Mutations in a minibinder designed against the tautomerase PptA

The target was PptA, a bacterial phenylpyruvate tautomerase of the 4-oxalocrotonate tautomerase family. Its binding site consisted mostly of loops and combined hydrophobic patches with several basic side chains. All structures and binding effects described here were computed, and none was measured.

Target sequence: MAQVKIYGHKATLERNKIAISEIIHNAITQIFRIPKDKRFHRFFYLEDENFIYPSPRTDNYLIIEIHIMSGRLTTTKKDLIKRLFADFQTQLNISSVDVEIVILESPPENWGFRGLNGDDANLVYPINI

Starting binder, 73 residues: SNGRPVTREDLENIFDYYEFVADPAESEELLEKAARRIDDESVMQELLRQLERFAWTPEEIAQIRRLYDEANQ

Predicted structure:
């Protein structure tokens, strides 16, 4: 499960919403190798006076926060970040100057879903070998 | 390990762990272990269905099937 928040100027996000969501979802599902049918994206439209950042960033500036459970290797997370920079450049012509990515990990016990704690028996190493 | 045959419920737990927590590398190793401990074709068919849902390639799926076949000779 990846819970994604996308922040940007309203005009930029409205214009590019579908493409941004597809870029992020394809990267997450292909790099983490998880099912494509579980997309959890939230878009936060910021008014200009509420979005402060230094040059050389432009009106295309995006912040992407990806909340996941801990457990994946550092190399896998780095590969996700590299893939996102590449795809934003090639698919939307949004340069790396305008993309900022944060992966936020927390342990399974800090998650709740399906009415359960995230660390109950169904999300621990499942086979005693 | 007091290895008992892998059940359909065990597969549900394996794929939840894979989806939410595990790195892809850990998940492949886990599924290889599970395939060797399946003794029921219907459970193996469920494993194969889940691998397709997780977008494993036909080659990767065939490798998992071979581990099951070898363990059940």
């Amino acid at each position: 499960m990846a819970q994604v928040k996308i922040y940007g100027h309203k005009a930029t996000l409205e214009r590019n919403k579908i493409a941004i969501s597809e870029i992020i979802h394809n990267a997450i599902t292909q790099i983490f190798r998880i099912p494509k049918d579980k997309r959890f994206h939230r878009f936060f439209y910021l008014e200009d006076e509420n979005f402060i950042y230094p040059s050389p960033r432009t009106d295309n500036y995006l912040i992407i926060e990806i909340h996941i459970m801990s457990g994946r290797l550092t190399t896998t997370k780095k590969d996700l970040i590299k893939r996102l920079f590449a795809d934003f450049q090639t698919q939307l012509n949004i340069s790396s100057v305008d993309v900022e990515i944060v992966i936020l990990e927390s342990p399974p016990e800090n998650w709740g879903f399906r009415g359960l704690n995230g660390d109950d028996a169904n999300l621990v190493y499942p086979i005693n070998i | 390990s007091n290895g008992r045959p892998v059940t359909r419920e065990d597969l549900e737990n394996i794929f939840d762990y894979y989806e939410f927590v595990a790195d892809p590398a850990e998940s492949e190793e886990l599924l290889e272990k599970a395939a060797r401990r399946i003794d029921d074709e219907s459970v193996m068919q469920e494993l194969l269905r889940q691998l397709e849902r997780f977008a494993w390639t036909p080659e990767e799926i065939a490798q998992i099937r071979r581990l099951y076949d070898e363990a059940n000779q």

In the starting model, the end of the binder's first helix and the following loop met target Met1, Lys38, Met69, Arg72 and Leu73. The end of its third helix and the next loop lay against target Arg33 to Pro35, while its first two helices also touched the target's C-terminal tail. Each variant was made from, and compared with, the best design so far, termed the baseline. All mutations were in the binder.

1. Glu19Arg + Ala22Glu + Asp23Asn. Binder Glu19 formed a salt bridge with target Lys38, Ala22 grazed target Arg72, and Asp23 hydrogen-bonded to target Thr76 and the Leu73 backbone. The binder bearing these mutations was predicted to engage the target far less tightly than the baseline. No reliable pose emerged. Placing arginine beside target Lys38 plausibly turned attraction into repulsion, although the other mutations may have contributed.

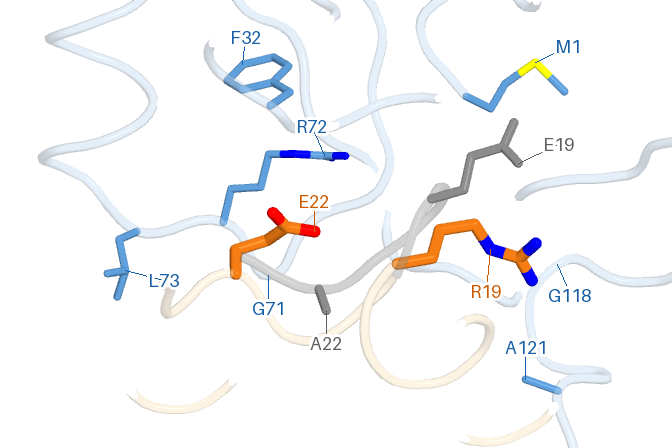
Glu19Arg and Ala22Glu near target Met1, Phe32, Arg72 and Leu73, with old side chains gray, new ones orange and target residues blue. Each close-up shows one of several predicted models, with close polar atoms joined by dashes; some don't hold up in repeat predictions, and the text doesn't count them.

2. Trp56Met. Binder Trp56, in the loop after the third helix, packed against target Arg33. Predicted affinity was essentially unchanged, and the baseline was retained. Methionine only brushed that arginine, but binder Phe54 now packed against it, which may have compensated for the missing indole ring.

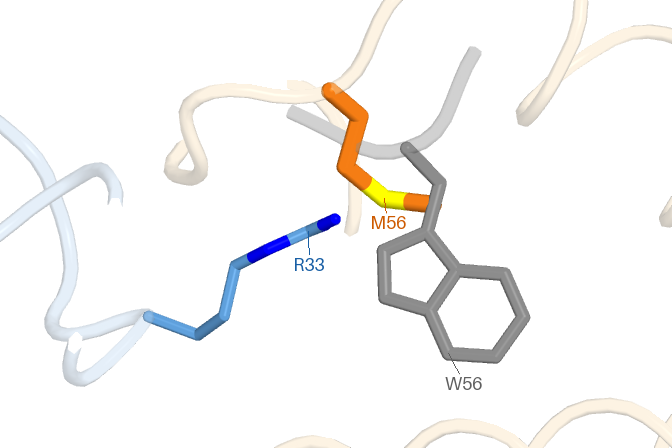
Trp56Met beside target Arg33.

3. Tyr18Phe + Lys33Arg + Ala34Gly. Binder Tyr18 hydrogen-bonded to the backbone of target Arg33, Lys33 packed on target Ile129, and Ala34 had no steady contact. Together, the mutations were predicted to leave the binder holding the target more tightly, and this variant became the baseline. The new arginine kept the packing and added a hydrogen bond to the target Ile129 backbone, while Phe18 and Gly34 made only glancing contacts. Binder Arg53 also gained a backbone hydrogen bond with target Lys36. Better anchoring of the tail may have helped, but no mutation was tested alone.

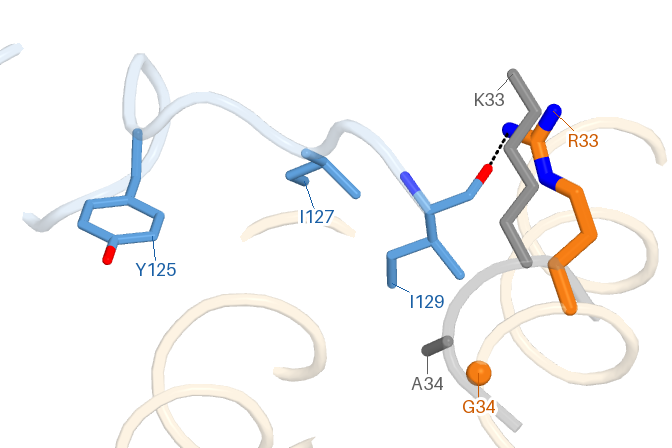
Lys33Arg and Ala34Gly near target Tyr125, Ile127 and Ile129.

4. Asn13Tyr + Phe18Tyr. In the first helix, binder Asn13 lightly touched target Asn122, and Phe18 grazed target Ile34 and Arg72. This variant was modelled as engaging the target less tightly than the baseline. Tyr13 packed on target Asn122 and Pro126 and hydrogen-bonded to the Val124 backbone, while Tyr18 packed on target Arg33. However, binder Ala55 lost its contacts with target Gln30 and the Arg33 backbone, which may have outweighed those gains.

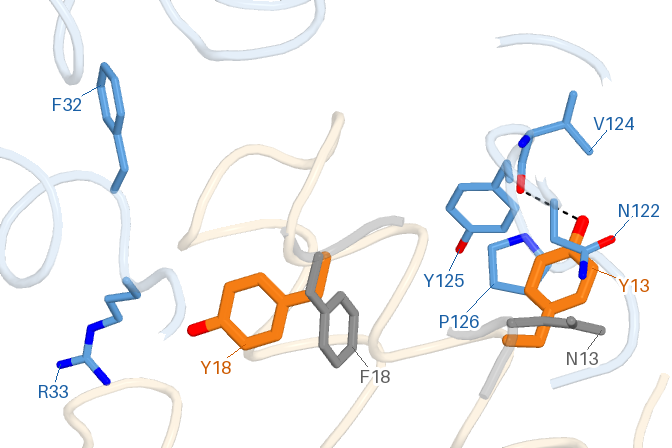
Asn13Tyr and Phe18Tyr near target Arg33, Asn122, Val124 and Pro126.

5. Asp10Glu + Arg53Lys + Ala55Ile. Binder Asp10 had no steady contact, Arg53 formed a salt bridge with target Asp37, and Ala55 sat against target Gln30 and the Arg33 backbone. Computed affinity fell sharply, and the binder could not be placed with confidence. Lysine preserves charge but offers fewer hydrogen-bonding geometries than arginine, and isoleucine adds bulk. Either might have disturbed this patch.

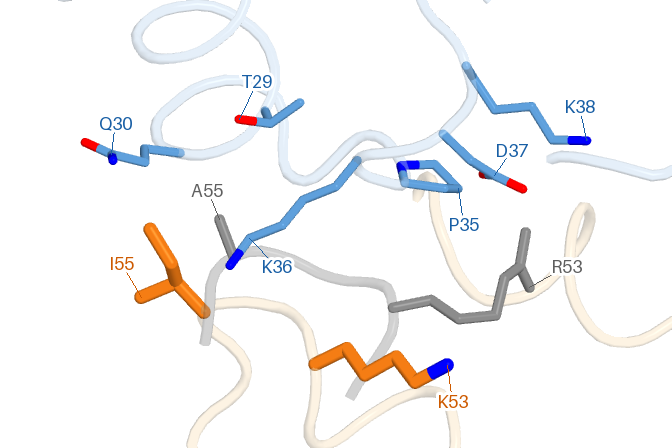
Ala55Ile and Arg53Lys near target Gln30, Lys36, Asp37 and Lys38.

6. Phe18Trp + Leu30Tyr + Arg33His. Binder Phe18 lay loosely by target Ile34 and Arg72, Leu30 grazed target Ile129, and Arg33 hydrogen-bonded to the backbone of that isoleucine. These mutations were predicted to leave the binder far more weakly attached, with no dependable pose. Histidine may have been too short to reach the tail, and the larger aromatic side chains may have crowded their surroundings.

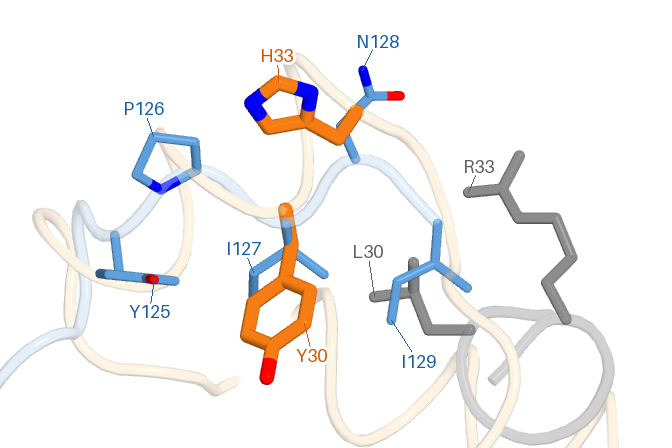
Leu30Tyr and Arg33His, superimposed on the baseline pose, near target Tyr125 to Ile129.

7. Val21Ile + Arg53Asn + Ala55Gly. Binder Val21 lightly touched target Met69 to Arg72, Pro108 and Leu123. Binder Arg53 paired with target Asp37, and Ala55 packed on target Gln30. The resulting binder was expected to engage the target much less tightly than the baseline, and its position was uncertain. Asparagine cannot form the salt bridge and glycine offers no side chain for packing, so these losses may have combined with crowding at position 21.

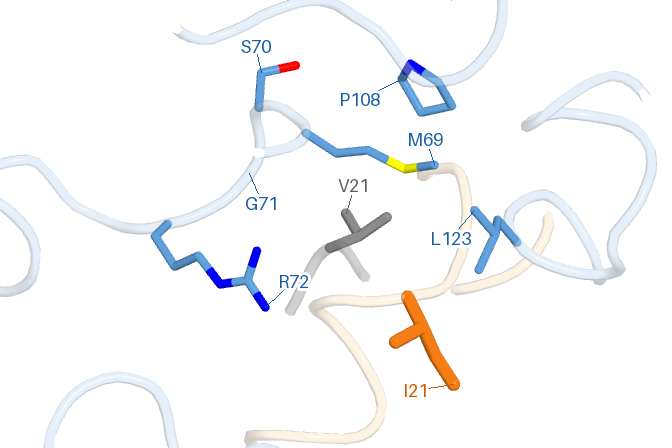
Val21Ile, superimposed on the baseline pose, near target Met69, Arg72, Pro108 and Leu123.

8. Trp56Phe. Binder Trp56 still rested on target Arg33. Predicted affinity after this mutation was greatly reduced. Phenylalanine nevertheless packed on the same arginine, and the contacts did not explain why it fared so much worse than methionine had in an earlier background.

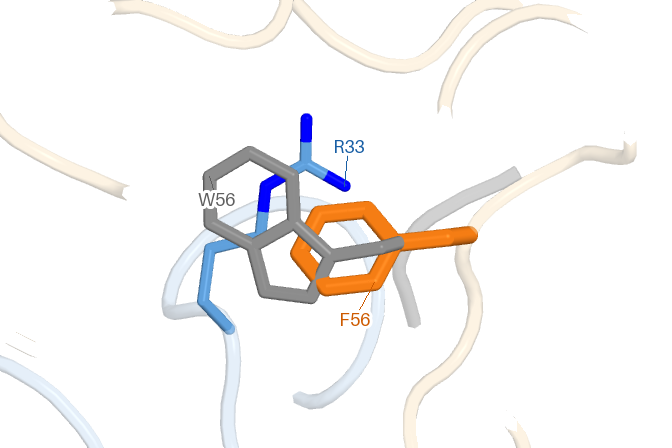
Trp56Phe beside target Arg33.

9. Asn2Gln + Phe54Glu + Ala55Gly. Binder Asn2 hydrogen-bonded to the target Asn128 backbone, Phe54 packed on target Ile34 and Pro35, and Ala55 touched target Gln30. The modelling suggested that these mutations left the binder holding the target far less tightly. It yielded no convincing complex. A carboxylate is a poor partner for isoleucine and proline, making Phe54Glu a plausible, though not isolated, cause.

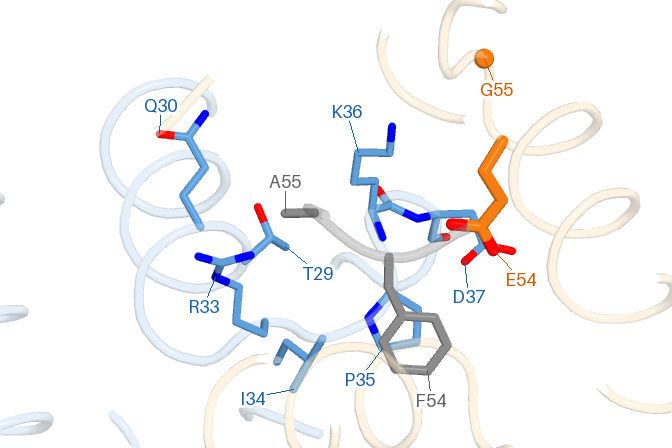
Phe54Glu and Ala55Gly, superimposed on the baseline pose, near target Gln30, Ile34 and Pro35.

10. Asp10Glu + Phe54Trp. Binder Asp10 made no lasting contact, whereas Phe54 covered target Ile34 and Pro35. The binder bearing this pair was predicted to engage the target far less tightly than the baseline and lacked a well-defined pose. Tryptophan may have been too large for the site. Asp10Glu was also present in variant 5, however, and could not be excluded as a cause.

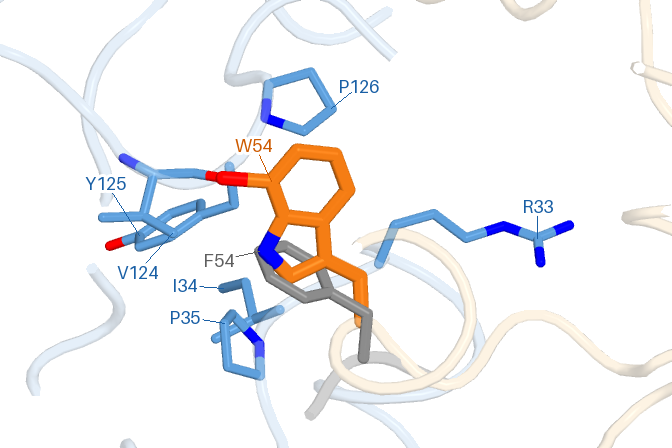
Phe54Trp near target Arg33, Ile34 and Pro35.

11. Glu19Lys. Besides its salt bridge with target Lys38, binder Glu19 packed on target Pro35 and hydrogen-bonded through its backbone to target Met1 and Arg72. Computed affinity dropped steeply, and no reliable pose remained. This single mutation supported the reading of variant 1: a positive charge here probably conflicted with the target's basic surroundings.

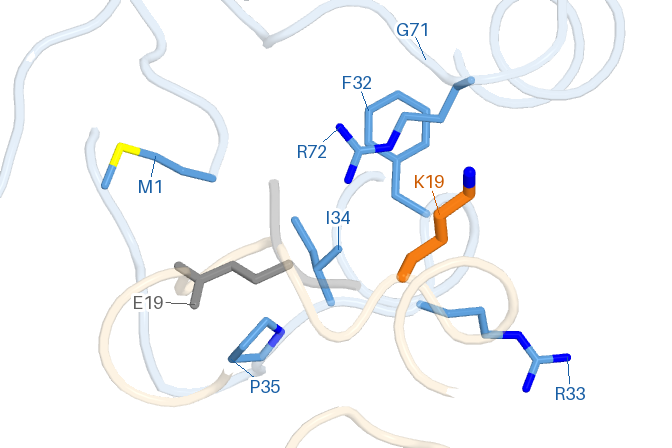
Glu19Lys, superimposed on the baseline pose, near target Met1, Pro35 and Arg72.

12. Glu28Leu + Glu59Ala. Neither glutamate, in the binder's second and fourth helices respectively, touched the target steadily. The mutations were predicted to leave the binder more tightly bound, and both entered the baseline. The replacements made no steady contact either, but binder Glu52 and Ala55 gained contacts with target Lys36, while the salt bridge from binder Arg53 to target Asp37 and a backbone hydrogen bond from Ala55 were lost. The benefit was presumably indirect, perhaps arising from helix stability or reduced charge repulsion within the binder.

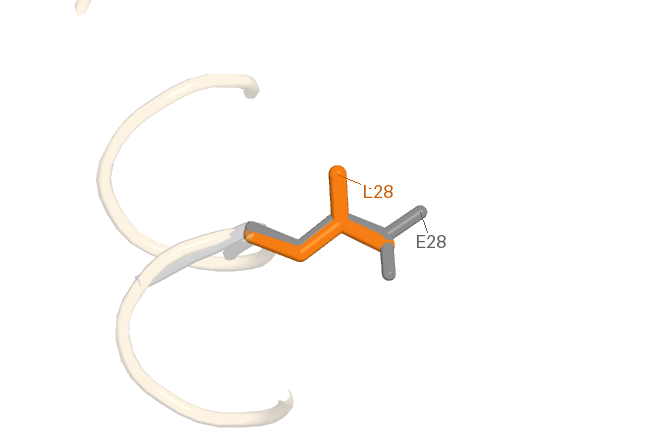
Glu28Leu, with no target residue close enough to be drawn.

13. Asp23Glu. Binder Asp23, in the loop after the first helix, packed on target Arg72 and Leu73 and hydrogen-bonded to target Thr76 and the Leu73 backbone. The mutant was modelled as engaging the target much less tightly than the baseline. Glutamate kept the hydrogen bonds but no longer packed on target Arg72, and binder Ala55 lost contact with target Thr29 and Lys36. The extra methylene may have shifted the binder, suggesting that length mattered even with charge preserved.

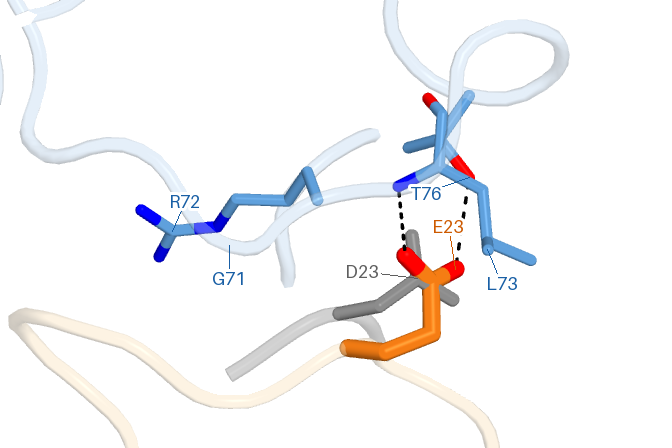
Asp23Glu near target Gly71, Arg72, Leu73 and Thr76.

14. Asn13Phe + Ala22Gly + Ala55Ile. Binder Asn13 now hydrogen-bonded to target Asn122, the Ala22 backbone bonded to target Arg72, and Ala55 packed on target Thr29, Gln30 and Lys36. Predicted affinity was reduced. Phe13 offered only packing and Gly22 scarcely reached target Arg72, whereas Ile55 kept the alanine's contacts and added a backbone hydrogen bond to target Arg33. The polar contacts lost at positions 13 and 22 may have accounted for the decline.

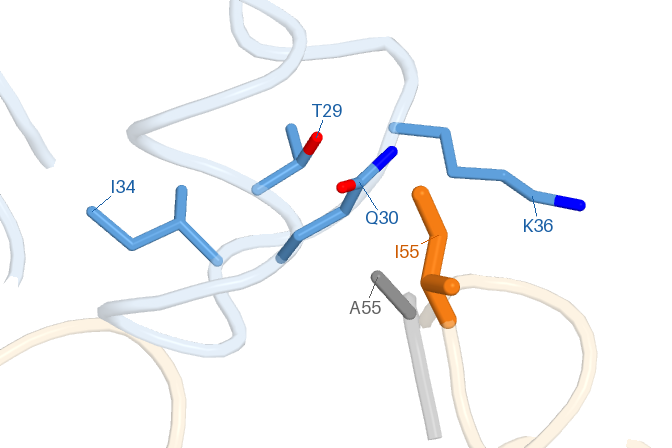
Ala55Ile near target Thr29, Gln30, Ile34 and Lys36.

15. Tyr17Gly + Phe18Leu + Ala22Ile. Binder Tyr17 lay across target Leu123 to Pro126, Phe18 grazed target Ile34 and Arg72, and the Ala22 backbone bonded to the same arginine. These mutations were expected to leave the binder less tightly bound. Gly17 only brushed target Leu123, Leu18 remained peripheral, and Ile22 traded its hydrogen bond for packing on target Pro126. Several binder contacts with target Tyr125 also disappeared, suggesting that the tail had lost support without the tyrosine ring.

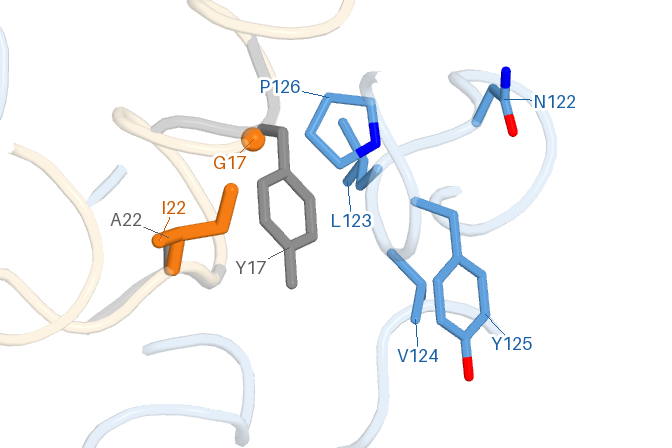
Tyr17Gly and Ala22Ile near target Asn122 to Pro126.

16. Arg4Leu + Ile14Thr + Phe20Ile. Binder Arg4 grazed target Asn128, Ile14 packed on target Pro126 and Ile129, and Phe20 sat among target Met1, Met69, Phe113 and Leu123. The variant was predicted to engage the target less tightly than the baseline. Leu4 made no steady contact, Thr14 lost target Pro126, and Ile20 lost both target Met1 and a backbone hydrogen bond to target Arg72. Isoleucine probably filled this hydrophobic pocket less completely than phenylalanine, although its effect was not isolated.

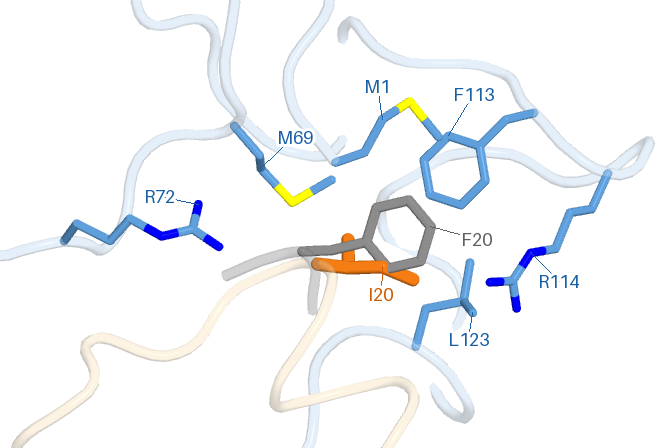
Phe20Ile among target Met1, Met69, Arg72, Phe113 and Leu123.

17. Asp16Gly + Glu26Gly + Arg33Lys. Binder Asp16 formed a salt bridge with target Arg114, Glu26 packed on target Tyr125, and Arg33 hydrogen-bonded to target Tyr125 and the Ile129 backbone. Computed affinity was lower. All these interactions were lost, leaving only light touches from Gly16 and Lys33. Their removal was a likely cause, and the glycines may also have destabilized their helices.

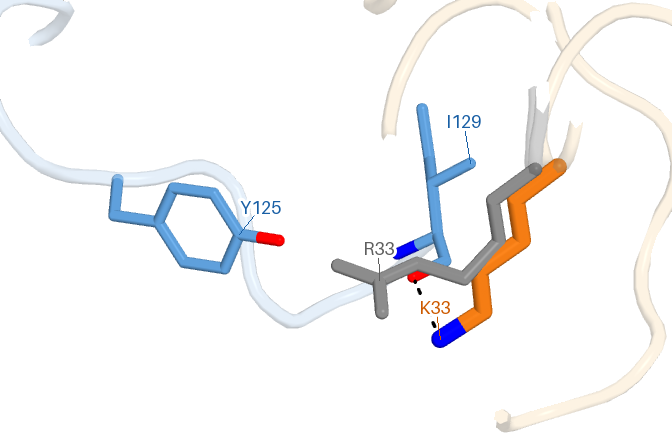
Arg33Lys near target Tyr125 and Ile129.

18. Glu60Val. Binder Glu60, in the fourth helix, formed a salt bridge with target Arg33. The mutation was predicted to leave the binder holding the target more tightly and was carried forward. Valine had no steady target contact, and some packing on target Tyr125 and Pro126 was lost, but binder Arg53 packed on target Pro35 and Asp37 and regained its salt bridge with the latter. Releasing one ion pair may have allowed better seating nearby, although similar Arg53 contacts had appeared in variants that fared worse.

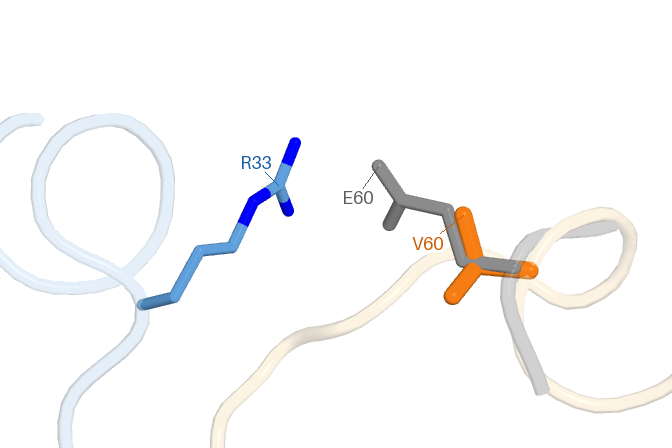
Glu60Val near target Arg33.

Variant 18 was the best design overall, with a confidently modelled interface and much tighter predicted binding than the starting binder. It carried Tyr18Phe + Glu28Leu + Lys33Arg + Ala34Gly + Glu59Ala + Glu60Val.

Final sequence: SNGRPVTREDLENIFDYFEFVADPAESLELLERGARRIDDESVMQELLRQLERFAWTPAVIAQIRRLYDEANQ

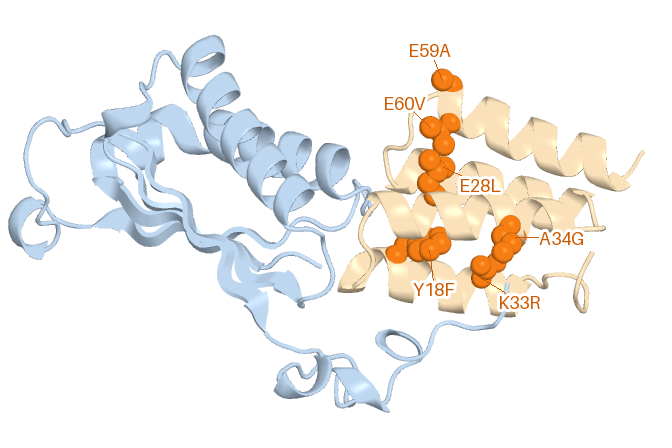
The final complex, with the target pale blue, the binder pale orange and side chains differing from the start shown as orange spheres.

The predictions favored an acidic side chain at binder position 19, facing target Lys38, and the short carboxylate of Asp23 beside target Arg72, Leu73 and Thr76. Lysine at the former and glutamate at the latter were each highly unfavorable alone. Evidence from combined mutations also favored binder Phe20 in the pocket formed by target Met1, Met69, Phe113 and Leu123, Asp16 opposite target Arg114, and Tyr17 against target Leu123.

Along target Thr29 to Asp37, the models preferred binder Arg53 for its salt bridge, Phe54 for hydrophobic packing and a compact Ala55, again on evidence from combined mutations. Position 56 tolerated methionine in place of tryptophan, but not phenylalanine. Near the tail, the favored designs had binder Asn13 hydrogen-bonding to target Asn122 and binder Arg33 reaching the target Ile129 backbone.

The predictions argued against reversing charge at position 19, replacing side chains that contact the target with glycine, and assuming that conservative substitutions were harmless. They favored keeping the central contacts intact while replacing peripheral binder glutamates 28, 59 and 60 with nonpolar residues, even at the cost of a salt bridge.